# Designing a minibinder against an ArsR/SmtB metalloregulator

The target was a transcription factor of the ArsR/SmtB metalloregulator family from Pseudomonadota, and the binder was a 66-residue miniprotein with two helices.

Target sequence: MATRAQQREQSAADALAALGNRTRLRVFKLLVRAGPQGTNIGTIQRLLGVPATTLGHHLGTLAAAGLVSQDRRGREVICTANFKAIGEVLAYVKEECCAGVTFDEGSRAA

Starting binder sequence: SNHNFSKLEVVSMFVMGVRAAFLAAVAARAARGGKPDPDEDGDVDDNEEEDVREAVDTAKAFAKRW

Folding the sequences together gives this model.
């Protein structure tokens, strides 16, 4: 049974792995720019020039990682970025960066 | 939103995390003898500059909306 700390680590790892691909980064960026209302899959496909089946796989990967939500509205599928999920990833990275350091003021990480 | 992050922190932490993920993807492909994962679309290569540029652009878009 996974602890809360293990679940946070796994969620952060899954999200980062999903973003370790240029096409998925570009998809995510478009959805961030679209804001809370998101945009439909057809718009993403046209803007990126990615075949529909390839885009579907990438959106599935992003959704499985919790970074994107897909909502069917009639004949359209609306995709939105999960800002909370990215915020949780960044919080985890910051905690891991600082948790391994014992109050070392003045240090600069590169 | 997490107001504890400056825009600089958002960009640096996001880029750091995503760079690690890109490196892991390259290593995973090498471990498969260069064979692509079925979910890859041919984007896995050694062009670190392009990877960093995409990560920075995405982080800036995120920080702007944050």
């Amino acid at each position: 049974m996974a602890t809360r700390a293990q679940q946070r680590e796994q969620s952060a790892a899954d999200a980062l792995a999903a973003l370790g691909n240029r096409t998925r980064l570009r998809v995510f960026k478009l959805l961030v720019r679209a804001g809370p209302q998101g945009t439909n899959i057809g718009t993403i496909q046209r803007l990126l020039g990615v075949p529909a089946t390839t885009l579907g796989h990438h959106l599935g990967t992003l959704a499985a990682a919790g970074l994107v939500s897909q909502d069917r509205r009639g004949r359209e599928v609306i995709c939105t970025a999960n800002f909370k999920a990215i915020g949780e990833v960044l919080a985890y990275v910051k905690e891991e960066c600082c948790a391994g350091v014992t109050f070392d003021e003045g240090s600069r990480a590169a | 939103s997490n107001h504890n992050f400056s825009k600089l922190e958002v960009v640096s932490m996001f880029v750091m995390g995503v760079r690690a993920a890109f490196l892991a993807a390259v290593a995973a492909r090498a471990a498969r003898g260069g064979k692509p994962d079925p979910d890859e679309d041919g984007d896995v290569d050694d062009n670190e500059e392009e990877d960093v540029r995409e990560a920075v652009d995405t982080a800036k878009a995120f920080a702007k909306r944050w």

All structures were modeled, and every verdict on binding is a prediction from those models, not a measurement.

The target's site was mostly helical. It combined a hydrophobic surface (L16, L19, L25, V32, F83, I86, L90) with a polar, largely basic region (N21, R22, T23, R24, R26, K29, H58). The starting binder, which served as the first working design, laid its helices along the hydrophobic surface and turned its acidic connecting loop toward the polar region. All mutations below were in the binder.

## E50Q and T58R

The first variant, carrying E50Q and T58R in helix 2, ranked far worse than the start. E50 had rested against target R22, and T58 against target L25 and K29. The variant had no reliable bound pose, so its contacts were unknown. An arginine beside target K29 could have caused crowding and repulsion, though E50Q also removed a complementary charge.

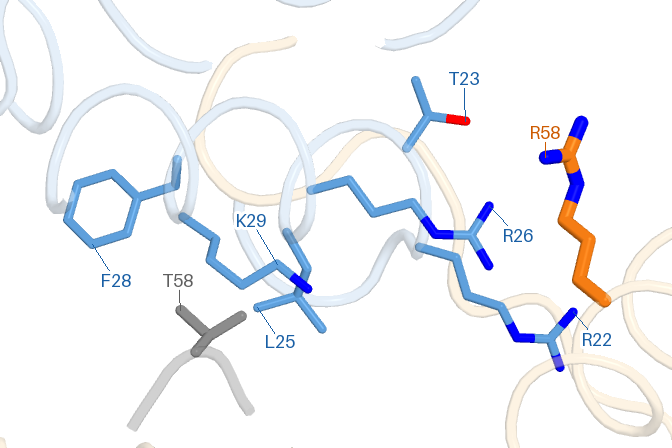
T58R laid onto the earlier pose near target L25, F28 and K29, with the old side chain gray, the new one orange and target residues blue. Only one of the repeated predictions is pictured each time, with dashes for its possible hydrogen bonds; the text counts only contacts that most of the models share.

## D39K and N47H

Two loop mutations, D39K and N47H, brought a large predicted loss. D39 had only grazed target R24, H57 and H58, as N47 had target R22, and the new residues could not be placed with confidence. Such light contacts explained little, but reversing a charge near basic residues may have weakened longer-range attraction.

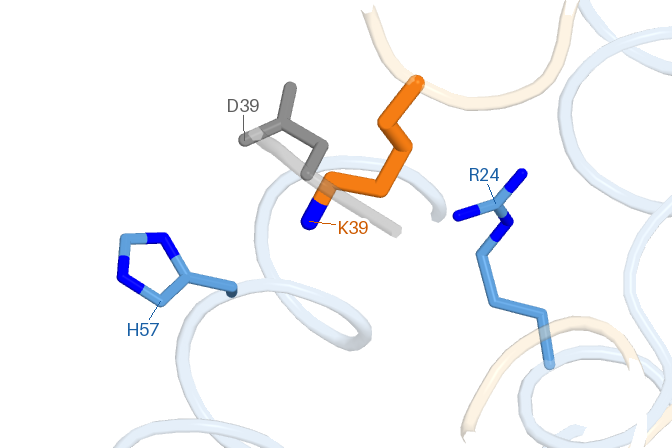
D39K superimposed on the earlier pose, with target R24 and H57.

## V18N and F22I

With V18N and F22I in helix 1, the design became a far poorer predicted binder. V18 had packed against target L19 and L25, while F22 had covered target G20, N21, R22 and L25. No dependable pose emerged. Burying an amide among leucines is costly, and isoleucine lacks the flat face of a ring, so either mutation could have contributed.

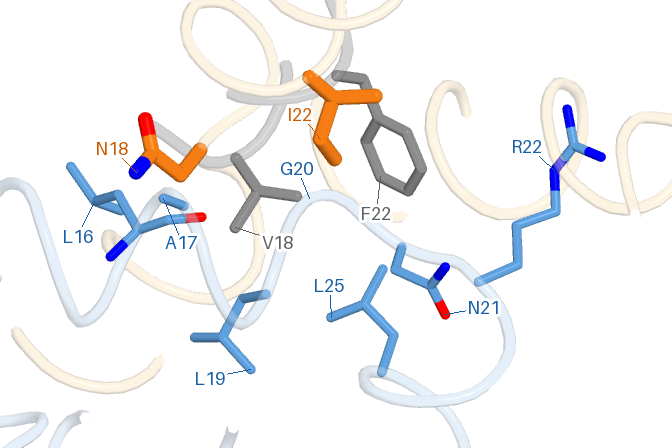
V18N and F22I laid onto the earlier pose, beside target L19, G20, N21, R22 and L25.

## F14M and F22Y

The helix 1 pair F14M and F22Y ranked far worse. F14 had sat among target L19, L25 and L90, and F22 over the stretch from target G20 to R22. How the variant would dock was unclear. Although both swaps look conservative, methionine is more flexible and tyrosine adds a hydroxyl that needs room and a partner; either might have spoiled the fit.

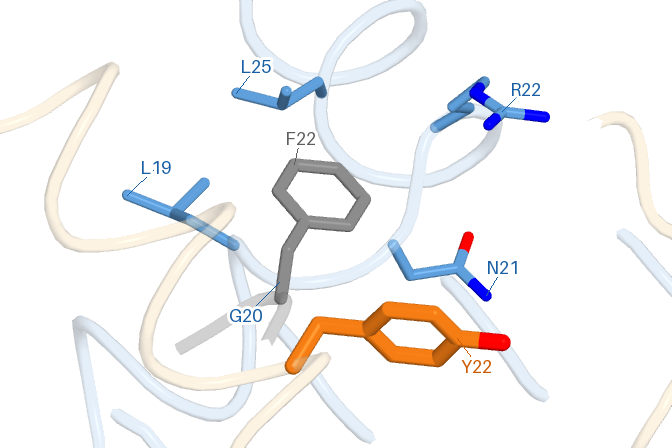
F22Y overlaid on the earlier pose, near target G20, N21, R22 and L25.

## A21P and D57L

A large predicted loss followed A21P in helix 1 and D57L in helix 2. A21 had touched target L16, whereas D57 had scarcely reached target K29. Proline lacks the backbone NH that a helix uses for hydrogen bonding, so distortion of helix 1 was a plausible cause. Without a trustworthy pose or a single mutant, D57L could not be excluded.

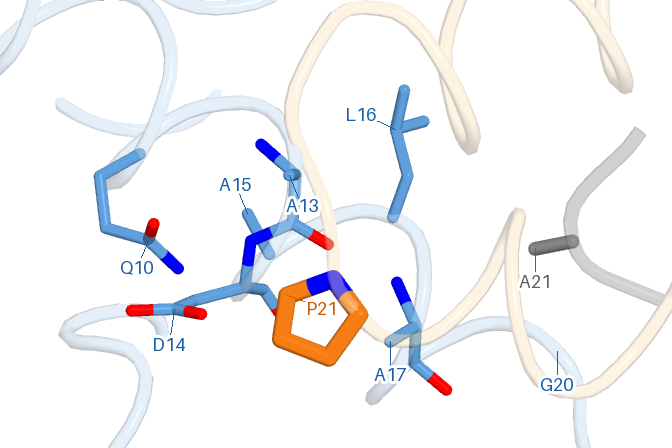
A21P placed on the earlier pose, facing target L16, A17 and G20.

## E50N and E54L

Combining E50N and E54L in helix 2 gave a predicted gain. E50 had leaned on target R22, but N50 made no lasting contact. E54 had packed against target L25 and R26 and formed a salt bridge with target K29; L54 gave up the bridge but packed against the same residues. Binder T58 also reached target F28.

Leucine may have suited this spot because arginine and lysine have hydrocarbon stems beneath their charges, although its effect was not separated from that of E50N. Both mutations entered the working design.

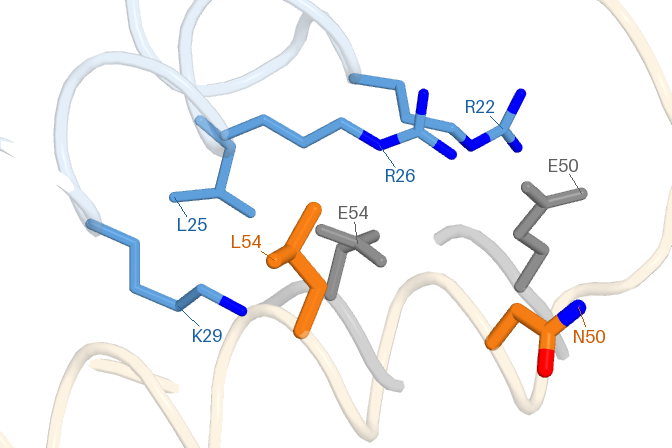
E54L and E50N with target R22, L25, R26 and K29.

## F5S and D51S

Against the new working design, F5S with D51S ranked far worse. F5, in the N-terminal loop, had lain on target L90, A91 and K94, and D51 in helix 2 had made a salt bridge to target R22. The variant's placement was uncertain, but small, neutral serines probably could replace neither the ring's packing nor the charge pair.

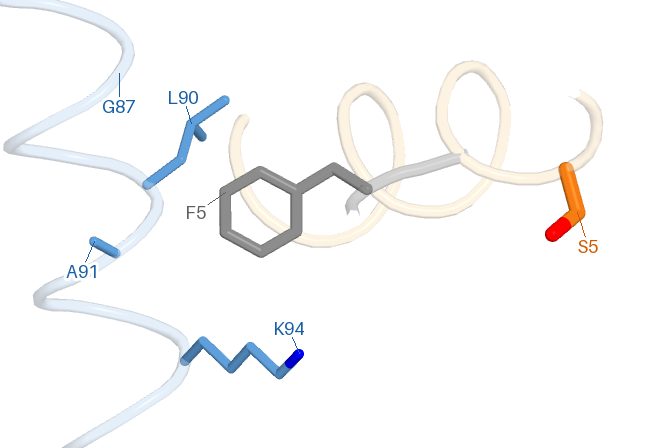
F5S laid onto the earlier pose, next to target L90, A91 and K94.

## N2E and D57Q

N2E and D57Q left the ranking essentially unchanged. Loop position 2 had no stable target contact before or after. In helix 2, Q57 turned a glancing contact with target K29 into a hydrogen bond. Binder H3 gained contacts with target G87 and E88, and binder E9 a salt bridge to target K94, while binder F5 lost target K94 and binder F62 lost target V32. These shifts may have offset one another, and neither mutation was kept.

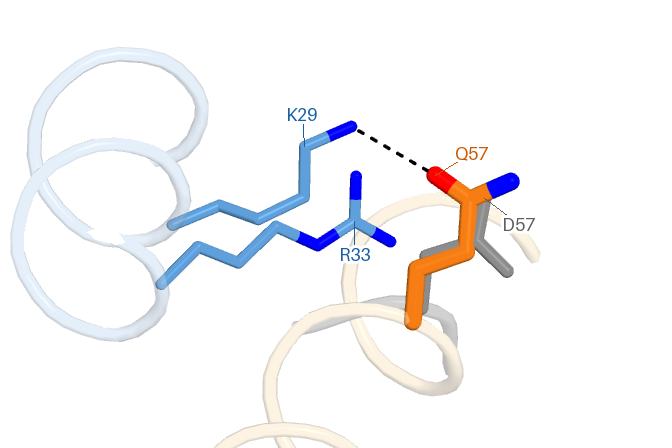
D57Q beside target K29 and R33.

## D43Y and A55Y

Introducing D43Y in the loop and A55Y in helix 2 made a far poorer predicted binder. In the working design, D43 had only brushed target R22, and A55 target L25. No convincing pose showed where the rings would go. They may have been too bulky, and D43Y also removed an acid near the basic region.

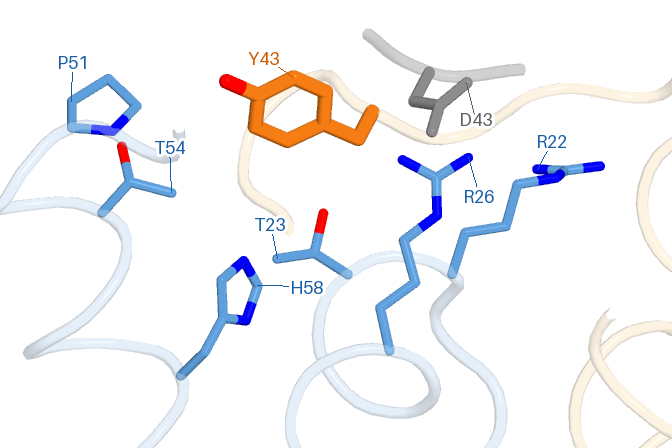
D43Y with target R22, T23, T54 and H58.

## F22Y and W66L

F22Y, this time paired with W66L, produced a large predicted loss. F22 had covered target G20, N21, R22 and L25, and the C-terminal W66 had met target G87 and L90; the replacements' contacts were unresolved. Both variants containing Y22 had now fared badly, which cast suspicion on its hydroxyl without isolating it.

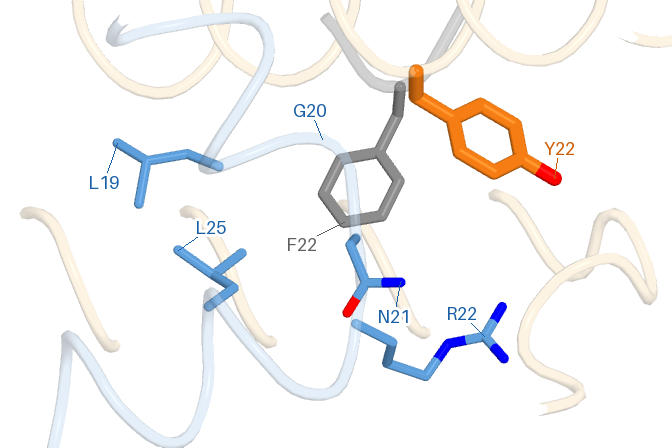
F22Y near target G20, N21, R22 and L25.

## T58L and R65Y

The variant with T58L and R65Y in helix 2 ranked far worse. T58 had fitted against target L25, F28 and K29, and R65 against target F83. More hydrophobic residues would seem compatible with those neighbors, so the old contacts offered no clear explanation, and no secure pose supplied new ones. Limited room at position 58 would fit both this result and that of T58R.

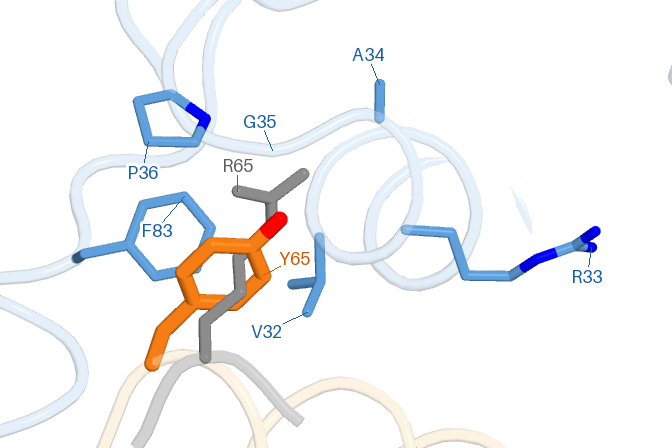
R65Y alongside target V32, R33 and F83.

## M13W and F62K

Predicted binding fell sharply with M13W in helix 1 and F62K in helix 2. M13 had nestled against target L90, V93 and K94, and F62 against target V32 and I86. The complex could not be modeled confidently. Lysine may have put an unpaired charge on a hydrophobic patch, while tryptophan may have overfilled the methionine's space.

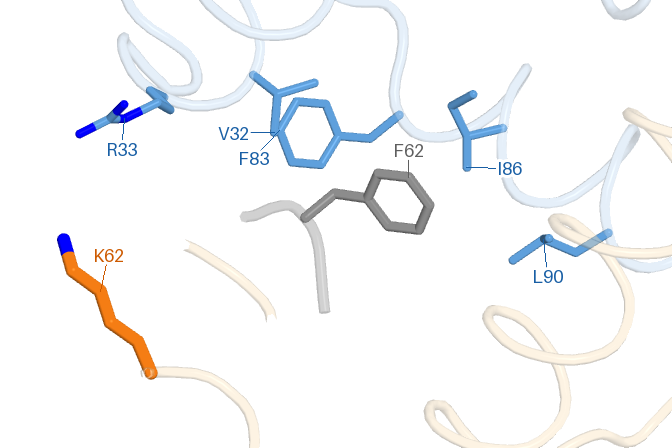
F62K superimposed on the earlier pose, among target V32, F83, I86 and L90.

## F14I and E40K

F14I in helix 1 and E40K in the loop together ranked far worse. F14 had contacted target L19, L25 and L90, while E40 had hardly met target N21. The variant lacked a reliable pose. Shorter, branched isoleucine perhaps failed to span those leucines, and K40 may have been repelled by the basic region.

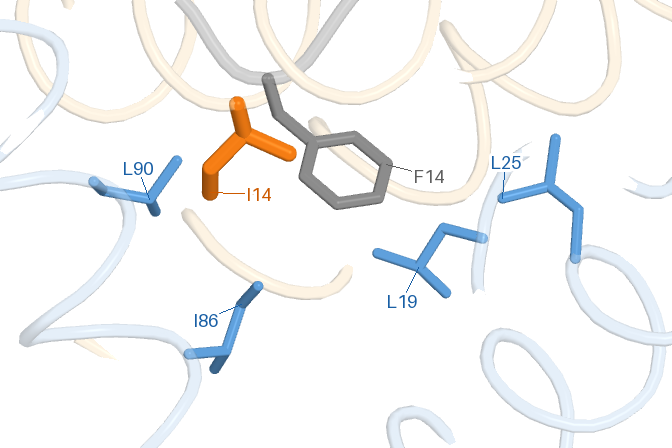
F14I among target L19, L25, I86 and L90.

## D51F and L54E

D51F and L54E, the latter restoring the starting glutamate in helix 2, yielded a better predicted binder. Position 51 exchanged its salt bridge with target R22 for packing across target G20, N21, R22 and L25. Where L54 had packed against target L25, R26 and K29, E54 lay along R22, L25 and R26 and formed salt bridges with R22 and K29.

In the binder's loop, E40 gained a salt bridge to target R24 and contact with target H58, and D41 a hydrogen bond to target T54. Binder F22 lost target N21, R22 and L25. Apparently F51 took over that surface while E54 took over the pairing with target R22, so the mutations may have cooperated. Both were carried forward.

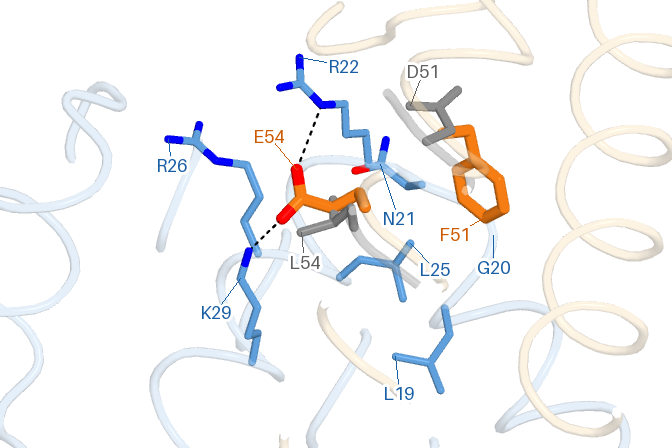
D51F and L54E with target G20, N21, R22, L25, R26 and K29.

## E40Y and F51T

A predicted loss came with E40Y and F51T. In the loop, Y40 rested on target N21 but lacked the glutamate's salt bridge to target R24 and contact with target H58. In helix 2, T51 merely skimmed target R22 and L25. Binder D43 also lost its interactions with target N21, T54 and H58. New contacts from binder V18, A55 and T58 to target L25 apparently did not compensate, and the working design stayed as it was.

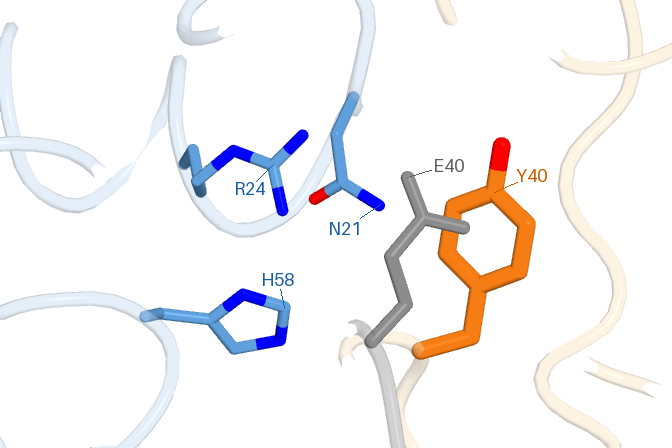
E40Y near target N21, R24 and H58.

## F62L and W66L

The variant carrying F62L in helix 2 and W66L at the C-terminus ranked better, and both mutations were kept. L62 retained the contacts with target V32 and I86 and added target F83. W66 had packed against target G87 and L90, whereas L66 only grazed target F83 and L90. Binder F14 gained packing on target I86 and L90, and binder E9 a salt bridge to target K94.

Smaller side chains may have let the helices settle more closely. W66L was tolerated here, suggesting that its earlier poor showing reflected F22Y or the different surrounding sequence.

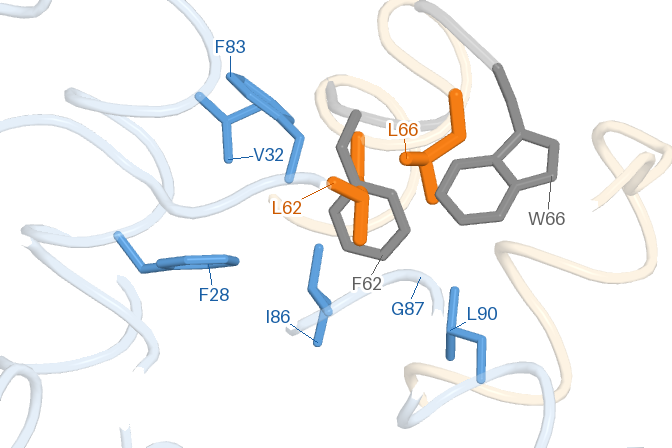
F62L and W66L against target V32, F83, I86, G87 and L90.

## The final design

This last variant was the best overall and ranked far better than the start, with a confidently predicted interface. It differed from the start by E50N, D51F, F62L and W66L.

Final binder sequence: SNHNFSKLEVVSMFVMGVRAAFLAAVAARAARGGKPDPDEDGDVDDNEENFVREAVDTAKALAKRL

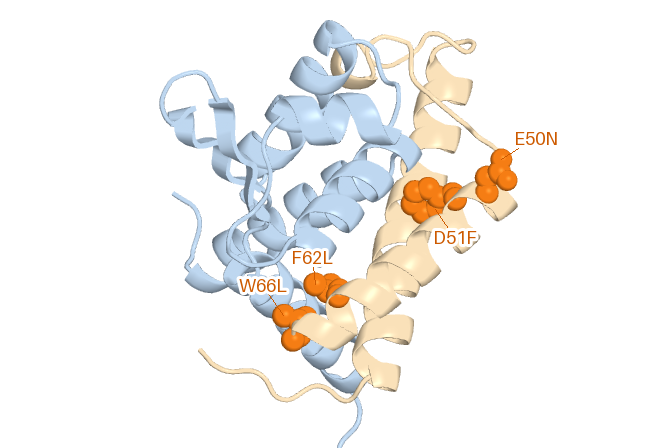
The whole final complex, with the target pale blue, the binder pale orange and side chains that differ from the start as orange spheres.

## What this target wants from a binder

On the hydrophobic surface, the predictions favored well-fitted nonpolar side chains: binder F5, V10 and M13 around target L90, binder F14 and V18 at target L19, and binder L62 against target V32, F83 and I86. Near target G20, they favored phenylalanine at binder positions 22 and 51, with F51 extending over target R22 and L25.

In the polar region, they favored acids: binder E54 between target R22 and K29 when F51 was present, and loop residues E40, D41, D43 and D45 facing target N21 to R24, T54 and H58. Elsewhere, binder E9 paired with target K94, and the compact T58 fitted against target L25 and K29.

Because mutations came in pairs, the cautions remain inferences. The predictions argued against lysines in the acidic loop, polar replacements at binder positions 5, 18 and 62, bulky residues at 55 and 58, proline within helix 1, and even conservative replacements of F14 or F22.